# Mutating a minibinder against a Bola-like protein from Triparma

The starting design was an 81-residue minibinder that laid its third strand along the edge of a strand in its target, a Bola-like protein from Triparma.

Target sequence: MFGLSRAVTRCATATPSLLRFFSAEEKMRDAILSGFSEDTFVEVKDISGGCGSMYAIEVESLDFKGVSKVKQSRMVNDLIKKEIGEMHGLTLKTRVPK

Starting binder sequence: QSPLEIFYALALKAAREAKSNEELLRIALKYVRENLPDKDIVGLEVEEVPGMPVVILALYYREKGKTGDEQVEVMIVRLPQ

Predicted starting complex, target first:
């Protein structure tokens, strides 16, 4: 007896949208947010045409106050080390809210 | 292509050619000056991330012919293994 249709049906009907809700962009955004204060803004975009090899990231946080640009960048890098290991690189803008 | 995308592509190219951070800085600065002639390049910083094959690059620049504030663009570039 072939039970393959039941397994395929459950995968196809139950989870297709859920399998896609954790993009690399969203994972990185969530990882960065988790390491900064609640007032932090994060934006992550794939700028390699969807290839996942290059990203543009913006982070606005009070936690950057009094911190050099390189150190601010190090703080972000430390939160997404796993993801950085899978890409070629990223551009980063960091700022302190007004 | 935006100046930031140009800087990123040039930084990646420099990272593949360089054998030290000092050489990476020199090559990247050369490429940026050649390919962003509308910017006055103030400086370029590089820092290694301990335990990772990546460097953090910060490009400091101004628009040519302007008296505006210094701008900075930061990139994190994975080094070839």
């Amino acid at each position: 007896m072939f039970g393959l249709s039941r397994a395929v049906t459950r995968c196809a009907t139950a989870t297709p949208s859920l399998l896609r809700f954790f993009s690399a962009e969203e994972k990185m955004r969530d990882a960065i947010l988790s390491g900064f204060s609640e007032d932090t803004f994060v934006e992550v975009k794939d700028i390699s045409g969807g290839c996942g090899s290059m990203y543009a990231i913006e982070v606005e946080s009070l936690d950057f106050k009094g911190v050099s640009k390189v150190k601010q960048s190090r703080m972000v890098n430390d939160l997404i080390k796993k993801e950085i290991g899978e890409m070629h690189g990223l551009t980063l803008k960091t700022r302190v809210p007004k | 292509q935006s100046p930031l995308e140009i800087f990123y592509a040039l930084a990646l190219k420099a990272a593949r050619e360089a054998k030290s951070n000092e050489e990476l800085l020199r090559i990247a600065l050369k490429y940026v000056r050649e390919n962003l002639p509308d910017k006055d390049i103030v400086g370029l910083e590089v820092e290694e991330v301990p335990g990772m094959p990546v460097v953090i690059l910060a490009l400091y620049y101004r628009e040519k012919g302007k008296t505006g504030d210094e701008q900075v663009e930061v990139m994190i570039v994975r080094l070839p293994q």

Each structure and ranking here is a computer prediction of the interface, with no laboratory measurement behind it.

Binder V74, I76 and R78 made backbone hydrogen bonds with target L92, L90 and H88, respectively, and binder E73 formed a salt bridge with target K93. The binder's sheet and an adjoining loop covered the target's helical face, from K69 to I84, while Y8 in the binder's first helix rested on target M54. Each step mutated the working design, meaning the best so far, and was compared with it.

## Step 1: V72Q

V72Q ranked worse and was dropped. The valine, in the binder's third strand, had rested against target K69. Glutamine is more polar and less suited to a strand, which may have mattered, but the mutant could not be placed reliably enough to read its contacts.

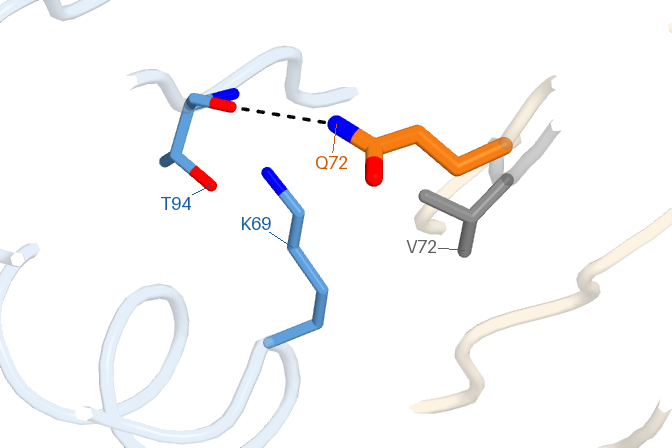
Binder V72Q with target K69 and T94; in the close-ups, the old side chain is gray, the new one orange and target residues blue. The close-ups each come from a single predicted structure, whose polar contacts are dashed; a bond that most other predictions lack is treated as absent in the text.

## Step 2: V54F/I76M

The V54F/I76M pair ranked far worse. Binder V54, in the second strand, had only grazed target N77 and I84, while I76 nestled among target N77, I84 and L90. Phenylalanine and methionine may have crowded this shared space, although the prediction gave no trustworthy arrangement to check.

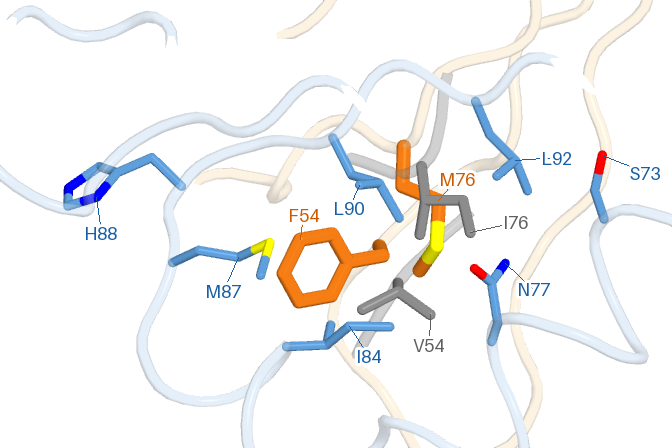
Binder V54F and I76M with target N77, I84, L90 and L92.

## Step 3: Y60F/R78K

Y60F/R78K ranked worse. Binder Y60, in the second strand, had brushed target K69, and R78 had lain against target G85 while hydrogen bonding to the M87 backbone. Lysine keeps the charge but lacks arginine's broad hydrogen-bonding group. With the docking uncertain, neither mutation could be singled out.

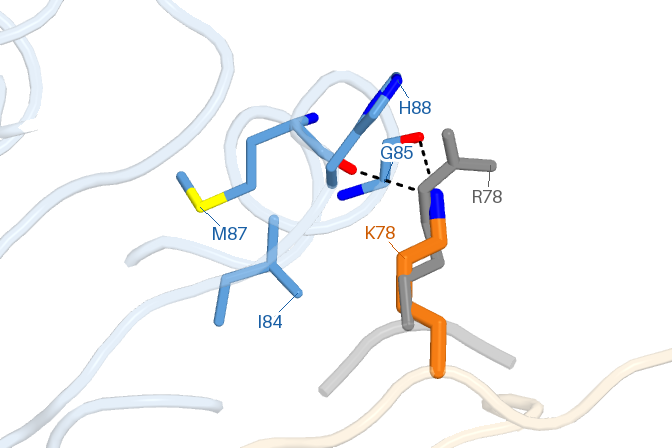
Binder R78K with target I84, G85, M87 and H88.

## Step 4: R78H

On its own, R78H also ranked worse, again without a dependable pose. Histidine is shorter than arginine and mostly uncharged, so it plausibly served the exposed backbone near target G85 and M87 less well. The starting design remained the working design.

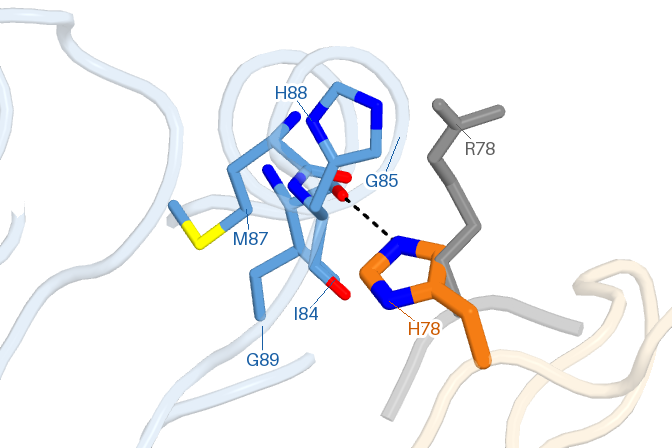
Binder R78H with target G85, M87, H88 and G89.

## Step 5: Y31K/M52Q

Y31K/M52Q ranked better and became the working design. In the binder's loop, M52 had leaned on target K81 and I84. Glutamine kept K81, gave up I84 and hydrogen bonded to target N77, a natural pairing of amides. Nearby, binder V49 lost touch with target N77, and P50 with target R74. Position 31, in the binder's second helix, had no consistent target contact either way, but it could still have contributed.

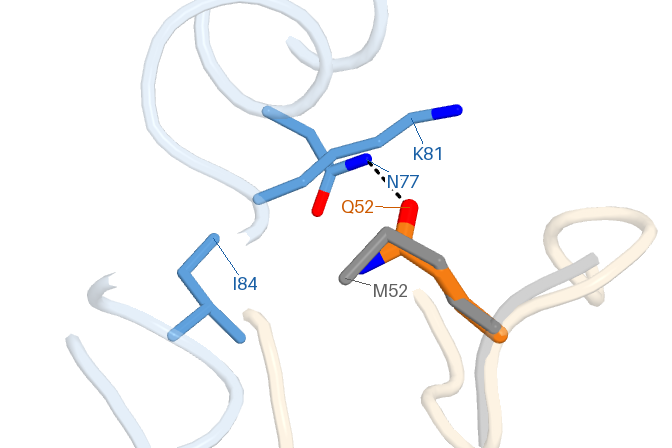
Binder M52Q with target N77, K81 and I84.

## Step 6: E5K/Q52S

With E5K/Q52S, the design ranked far worse. Serine at binder position 52 engaged neither target N77 nor K81, presumably being too short. Binder V49 also let go of target R74, and binder V74 of target K69. The charge reversal at position 5, in the first helix, involved no lasting contact, and its share was unknown.

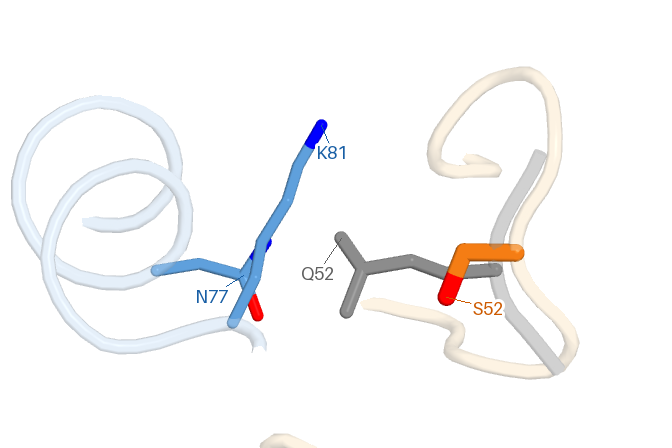
Binder Q52S with target N77 and K81.

## Step 7: Q52M/Y60F/E70D

Q52M/Y60F/E70D ranked worse and was set aside. Methionine traded the hydrogen bond to target N77 for renewed contact with I84. Binder F60 lost tyrosine's light touch on target K69 and V70, while loop position 70 of the binder stayed off the interface. The salt bridge from binder E73 to target K93 and the contact of binder V74 with target K69 also disappeared, so the changes extended well beyond position 52.

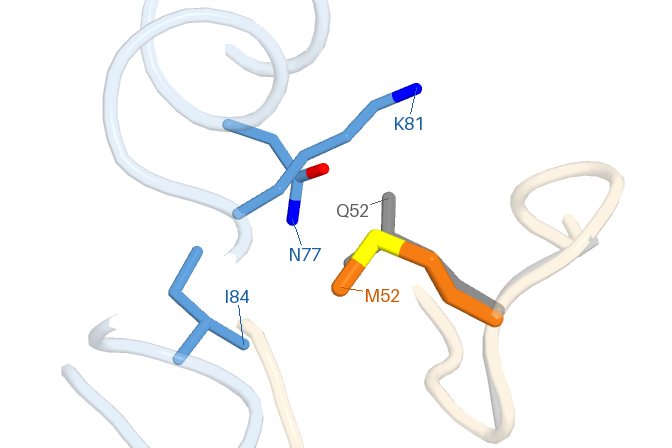
Binder Q52M with target N77, K81 and I84.

## Step 8: Y8T/V32L/L36M

Y8T/V32L/L36M ranked far better, and all three mutations were carried forward. Where binder Y8 had pressed on target M54, threonine only skimmed M54 and T91, and binder L12, a helical turn away, now met M54. Removing the bulky ring may have let the helix settle closer. Binder positions 32 and 36 had no regular target contact but could have altered internal packing, so the credit belonged to the set. The gain came despite losing the salt bridge between binder E47 and target R74.

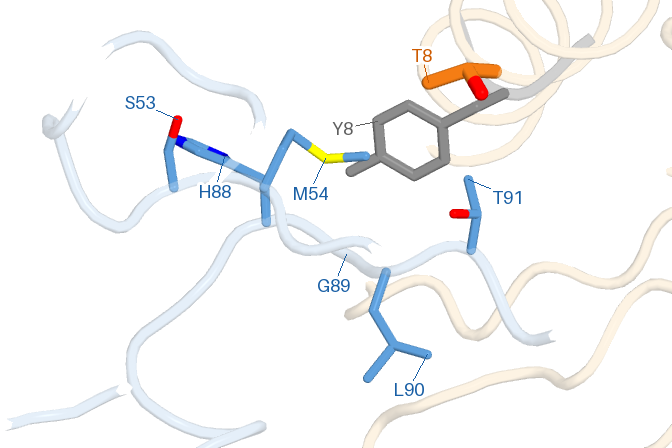
Binder Y8T with target M54, H88, L90 and T91.

## Step 9: E73D

E73D ranked about the same and was not kept. The shorter aspartate, in the binder's third strand, no longer formed the salt bridge with target K93. That ion pair apparently added little, as is common where water competes for both charges.

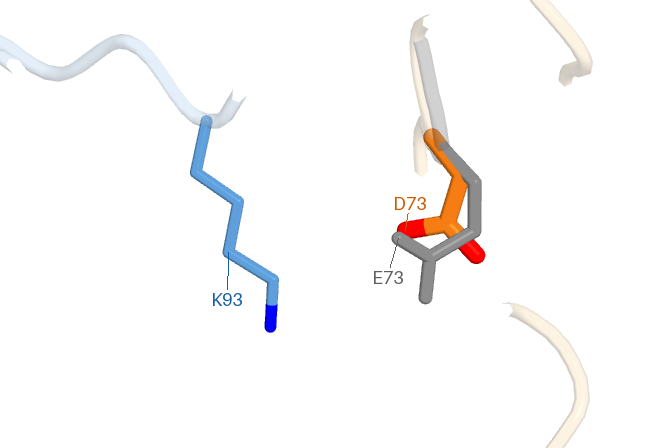
Binder E73D with target K93.

## Step 10: L4I/L12V/I76L

Although chemically conservative, L4I/L12V/I76L ranked far worse. Binder position 4 still touched target T91, but V12 scarcely reached target M54, where leucine had covered both M54 and H88. Binder L76 kept its backbone pairing and added target L92. Elsewhere, contacts were reshuffled: binder E45 left target V70, for example, while binder E47 regained its salt bridge with target R74. The shorter side chain at 12 and altered branching at 76 were both plausible causes.

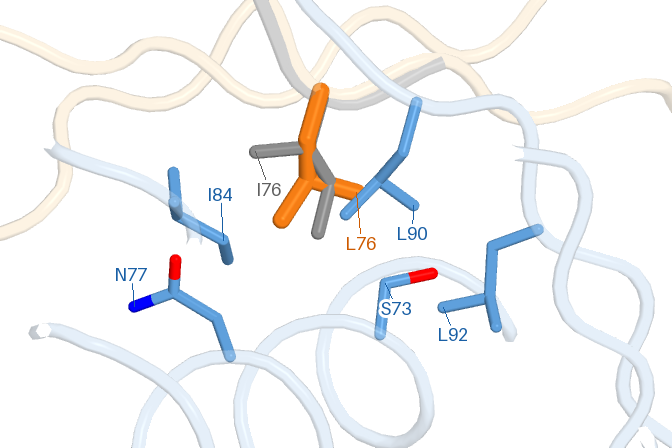
Binder I76L with target N77, I84, L90 and L92.

## Step 11: V72P/V74E

V72P/V74E ranked far worse. Binder P72 still touched target K69, and E74 kept the pairing with target L92 while adding a hydrogen bond to N77. However, the binder shifted, pulling L12 off target M54, and E45 and E47 off target V70. Proline fits poorly within a strand, and a charge beside the target's leucine may have been costly.

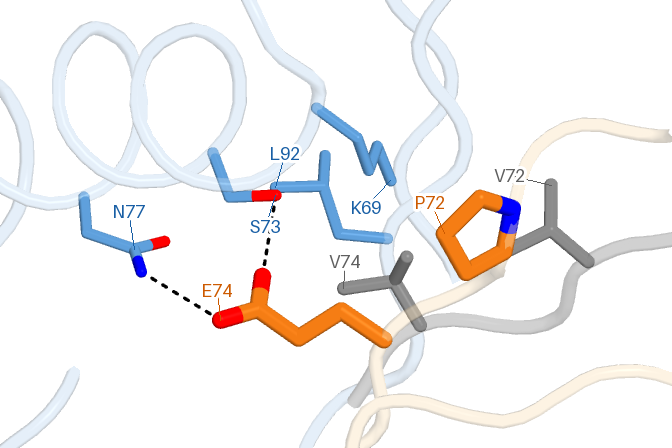
Binder V74E and V72P with target K69, S73, N77 and L92.

## Step 12: V74L/I76M/R78L

The triple mutation V74L/I76M/R78L ranked far worse too. The third strand's backbone pairing survived, but binder L74 lost target K69, M76 exchanged target N77 for I84, and L78 could not make arginine's hydrogen bonds to the target's G85 and M87 backbone. The binder moved, again losing the L12 contact with target M54 and its hold on target V70. Hydrophobic character alone seemed insufficient along this strand.

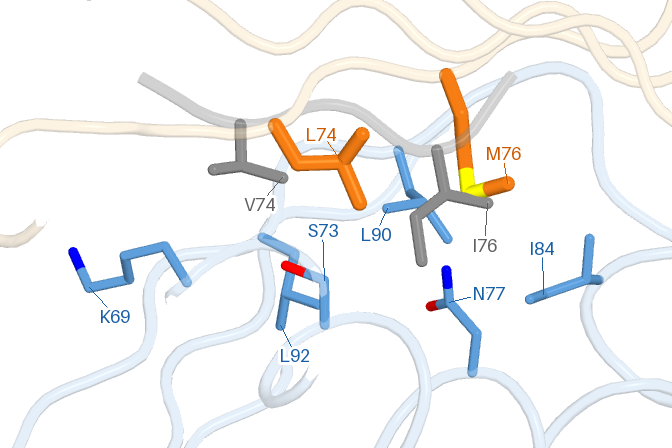
Binder I76M and V74L with target K69, N77, I84, L90 and L92.

## Step 13: L25H

L25H ranked better and joined the working design. Neither leucine nor histidine at this position in the binder's second helix made a persistent contact with the target. The interface offered no explanation, though an effect on the binder's own fold was possible.

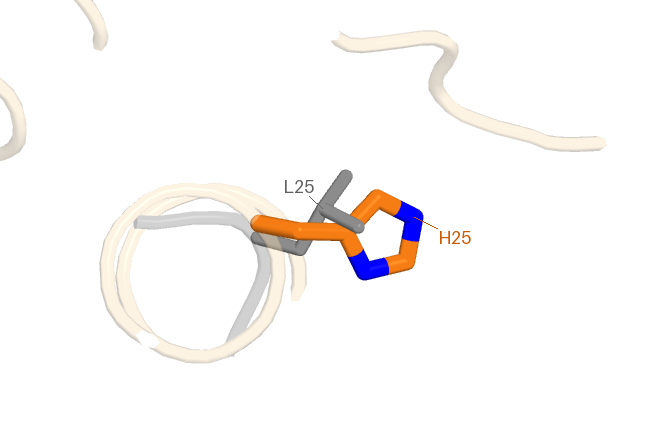
Binder L25H, with no target residue close enough to be drawn.

## Step 14: Q52M

Tried alone, Q52M ranked about the same, so glutamine stayed. Methionine gave up the hydrogen bond to target N77 but touched both K81 and I84, and binder V54 also reached I84. The nonpolar contacts apparently offset the lost bond. This cautioned against attributing steps 5 and 7 to position 52 alone, although the surrounding sequence had since changed.

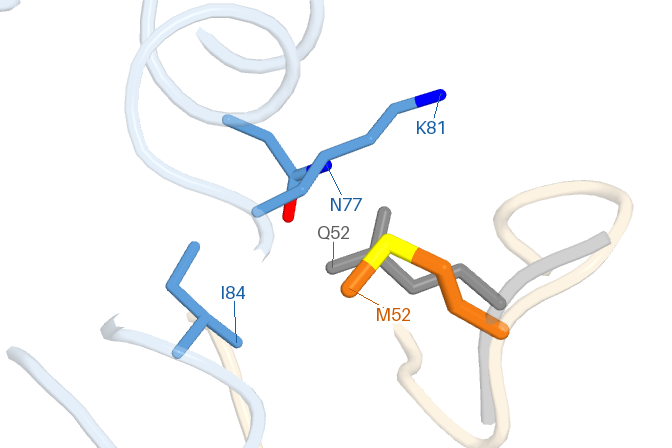
Binder Q52M with target N77, K81 and I84.

## Step 15: Q52S/V77N

Q52S/V77N ranked far worse. Binder S52 again failed to engage the target. In the third strand, binder V77 had only grazed target H88 and G89, whereas asparagine hydrogen bonded to the backbone of target I84, G85 and M87 and paired with H88. That pairing had belonged to binder R78, suggesting a slipped strand. In the shifted pose, binder V72 lost target K69 and binder E73 took its place.

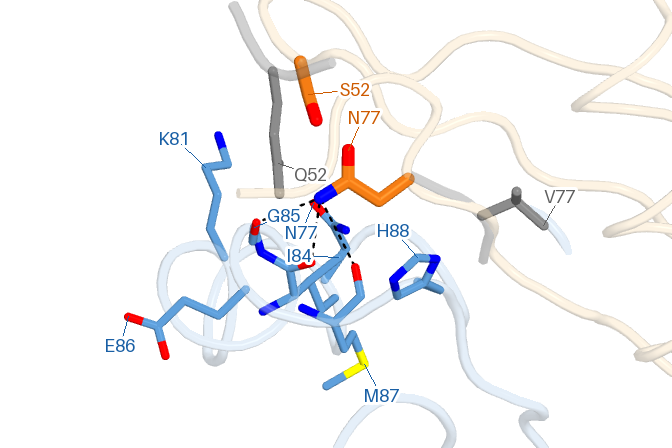
Binder V77N and Q52S with target N77, K81, I84, G85, M87 and H88.

## Step 16: L12R/V72E/I76M

L12R/V72E/I76M likewise ranked far worse. Binder R12 lost leucine's contact with target M54, an unlikely partner for a charged group. Binder E72 still lay against target K69, and M76 against target N77 and L90, but the binder moved and Q52 lost its hydrogen bond to target N77. New salt bridges from binder E45 and E47 to target R74 and K81 did not compensate.

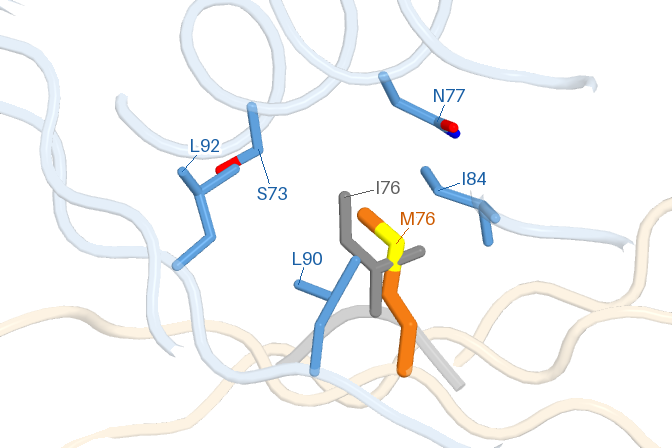
Binder I76M with target S73, N77, I84, L90 and L92.

## Step 17: T8I/L12M/E73N

T8I/L12M/E73N left the ranking about level and was not adopted. Binder I8 sat against target T91, which threonine had only skimmed, and M12 covered target M54 and H88, apparently an adequate stand-in for leucine. Binder N73 lost the salt bridge to target K93, again with no evident net cost.

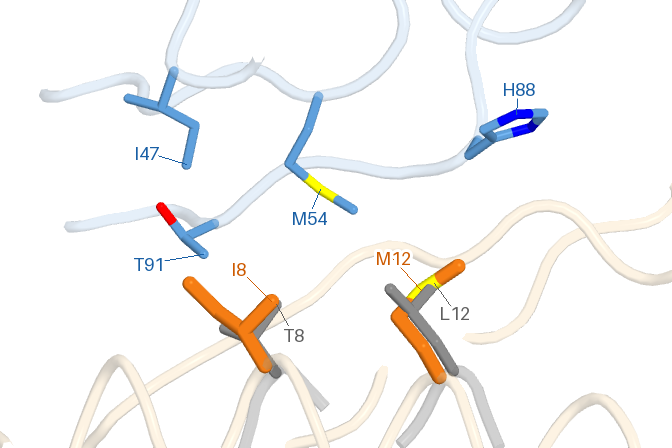
Binder L12M and T8I with target M54, H88 and T91.

## Step 18: E47K/V74Q

E47K/V74Q ranked far worse, and the binder docked differently. In its first strand, E47 had rested on target V70, whereas lysine brought a positive charge close to target R74. Binder Q74 hydrogen bonded to target N77 and paired with L90 instead of L92, putting the strand out of its earlier register. Charge repulsion and the loss of the compact valine could both have contributed.

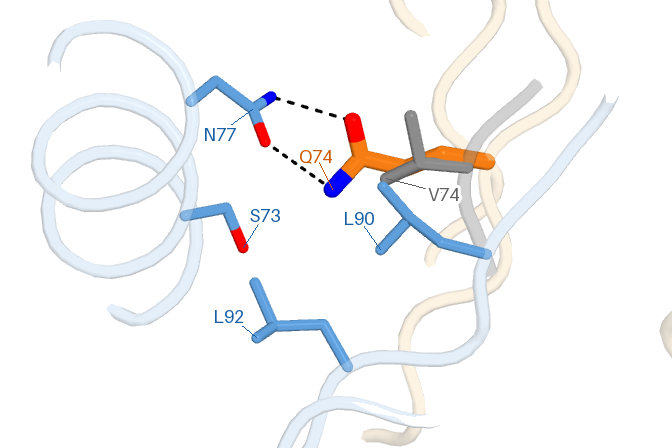
Binder V74Q with target S73, N77, L90 and L92, the old binder laid onto the new pose.

## The final design

The best design was the working design from step 13, carrying Y8T/L25H/Y31K/V32L/L36M/M52Q. It ranked far better than the start, and its interface was confidently predicted.

Final binder sequence: QSPLEIFTALALKAAREAKSNEELHRIALKKLRENMPDKDIVGLEVEEVPGQPVVILALYYREKGKTGDEQVEVMIVRLPQ

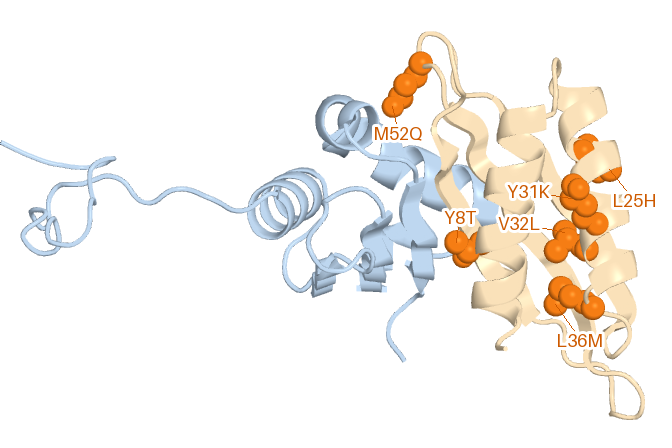
The final complex, with the target pale blue, the binder pale orange and side chains that differ from the start as orange spheres.

## What the predictions favored for this target

The predictions favored a binder strand paired with target H88, L90 and L92, keeping valine at binder positions 72 and 74, isoleucine at 76 and arginine at 78. The branched side chains fitted against target K69, L92, N77 and L90, while the arginine reached the backbone near M87. Every variant that altered these positions ranked worse, though only V72Q and R78H were tested alone.

Around that strand, the favored designs covered target M54 with leucine or methionine at binder position 12, had threonine or isoleucine at 8, and touched target T91 with L4 and M75. On the target's helical face, binder E45 and E47 lay over V70, and binder V49 and I56 met R74. Binder position 52 appeared to need enough length to reach target K81, with glutamine and methionine both serving. The salt bridge to target K93 looked dispensable.

The combinations to avoid included a short or charged residue at binder position 12, serine at 52, a positive charge beside target R74, and polar replacements at binder 74 or 77. Extra hydrogen bonds and salt bridges did not rescue designs whose pose had moved, whereas a mutation away from the interface, L25H, did improve the ranking.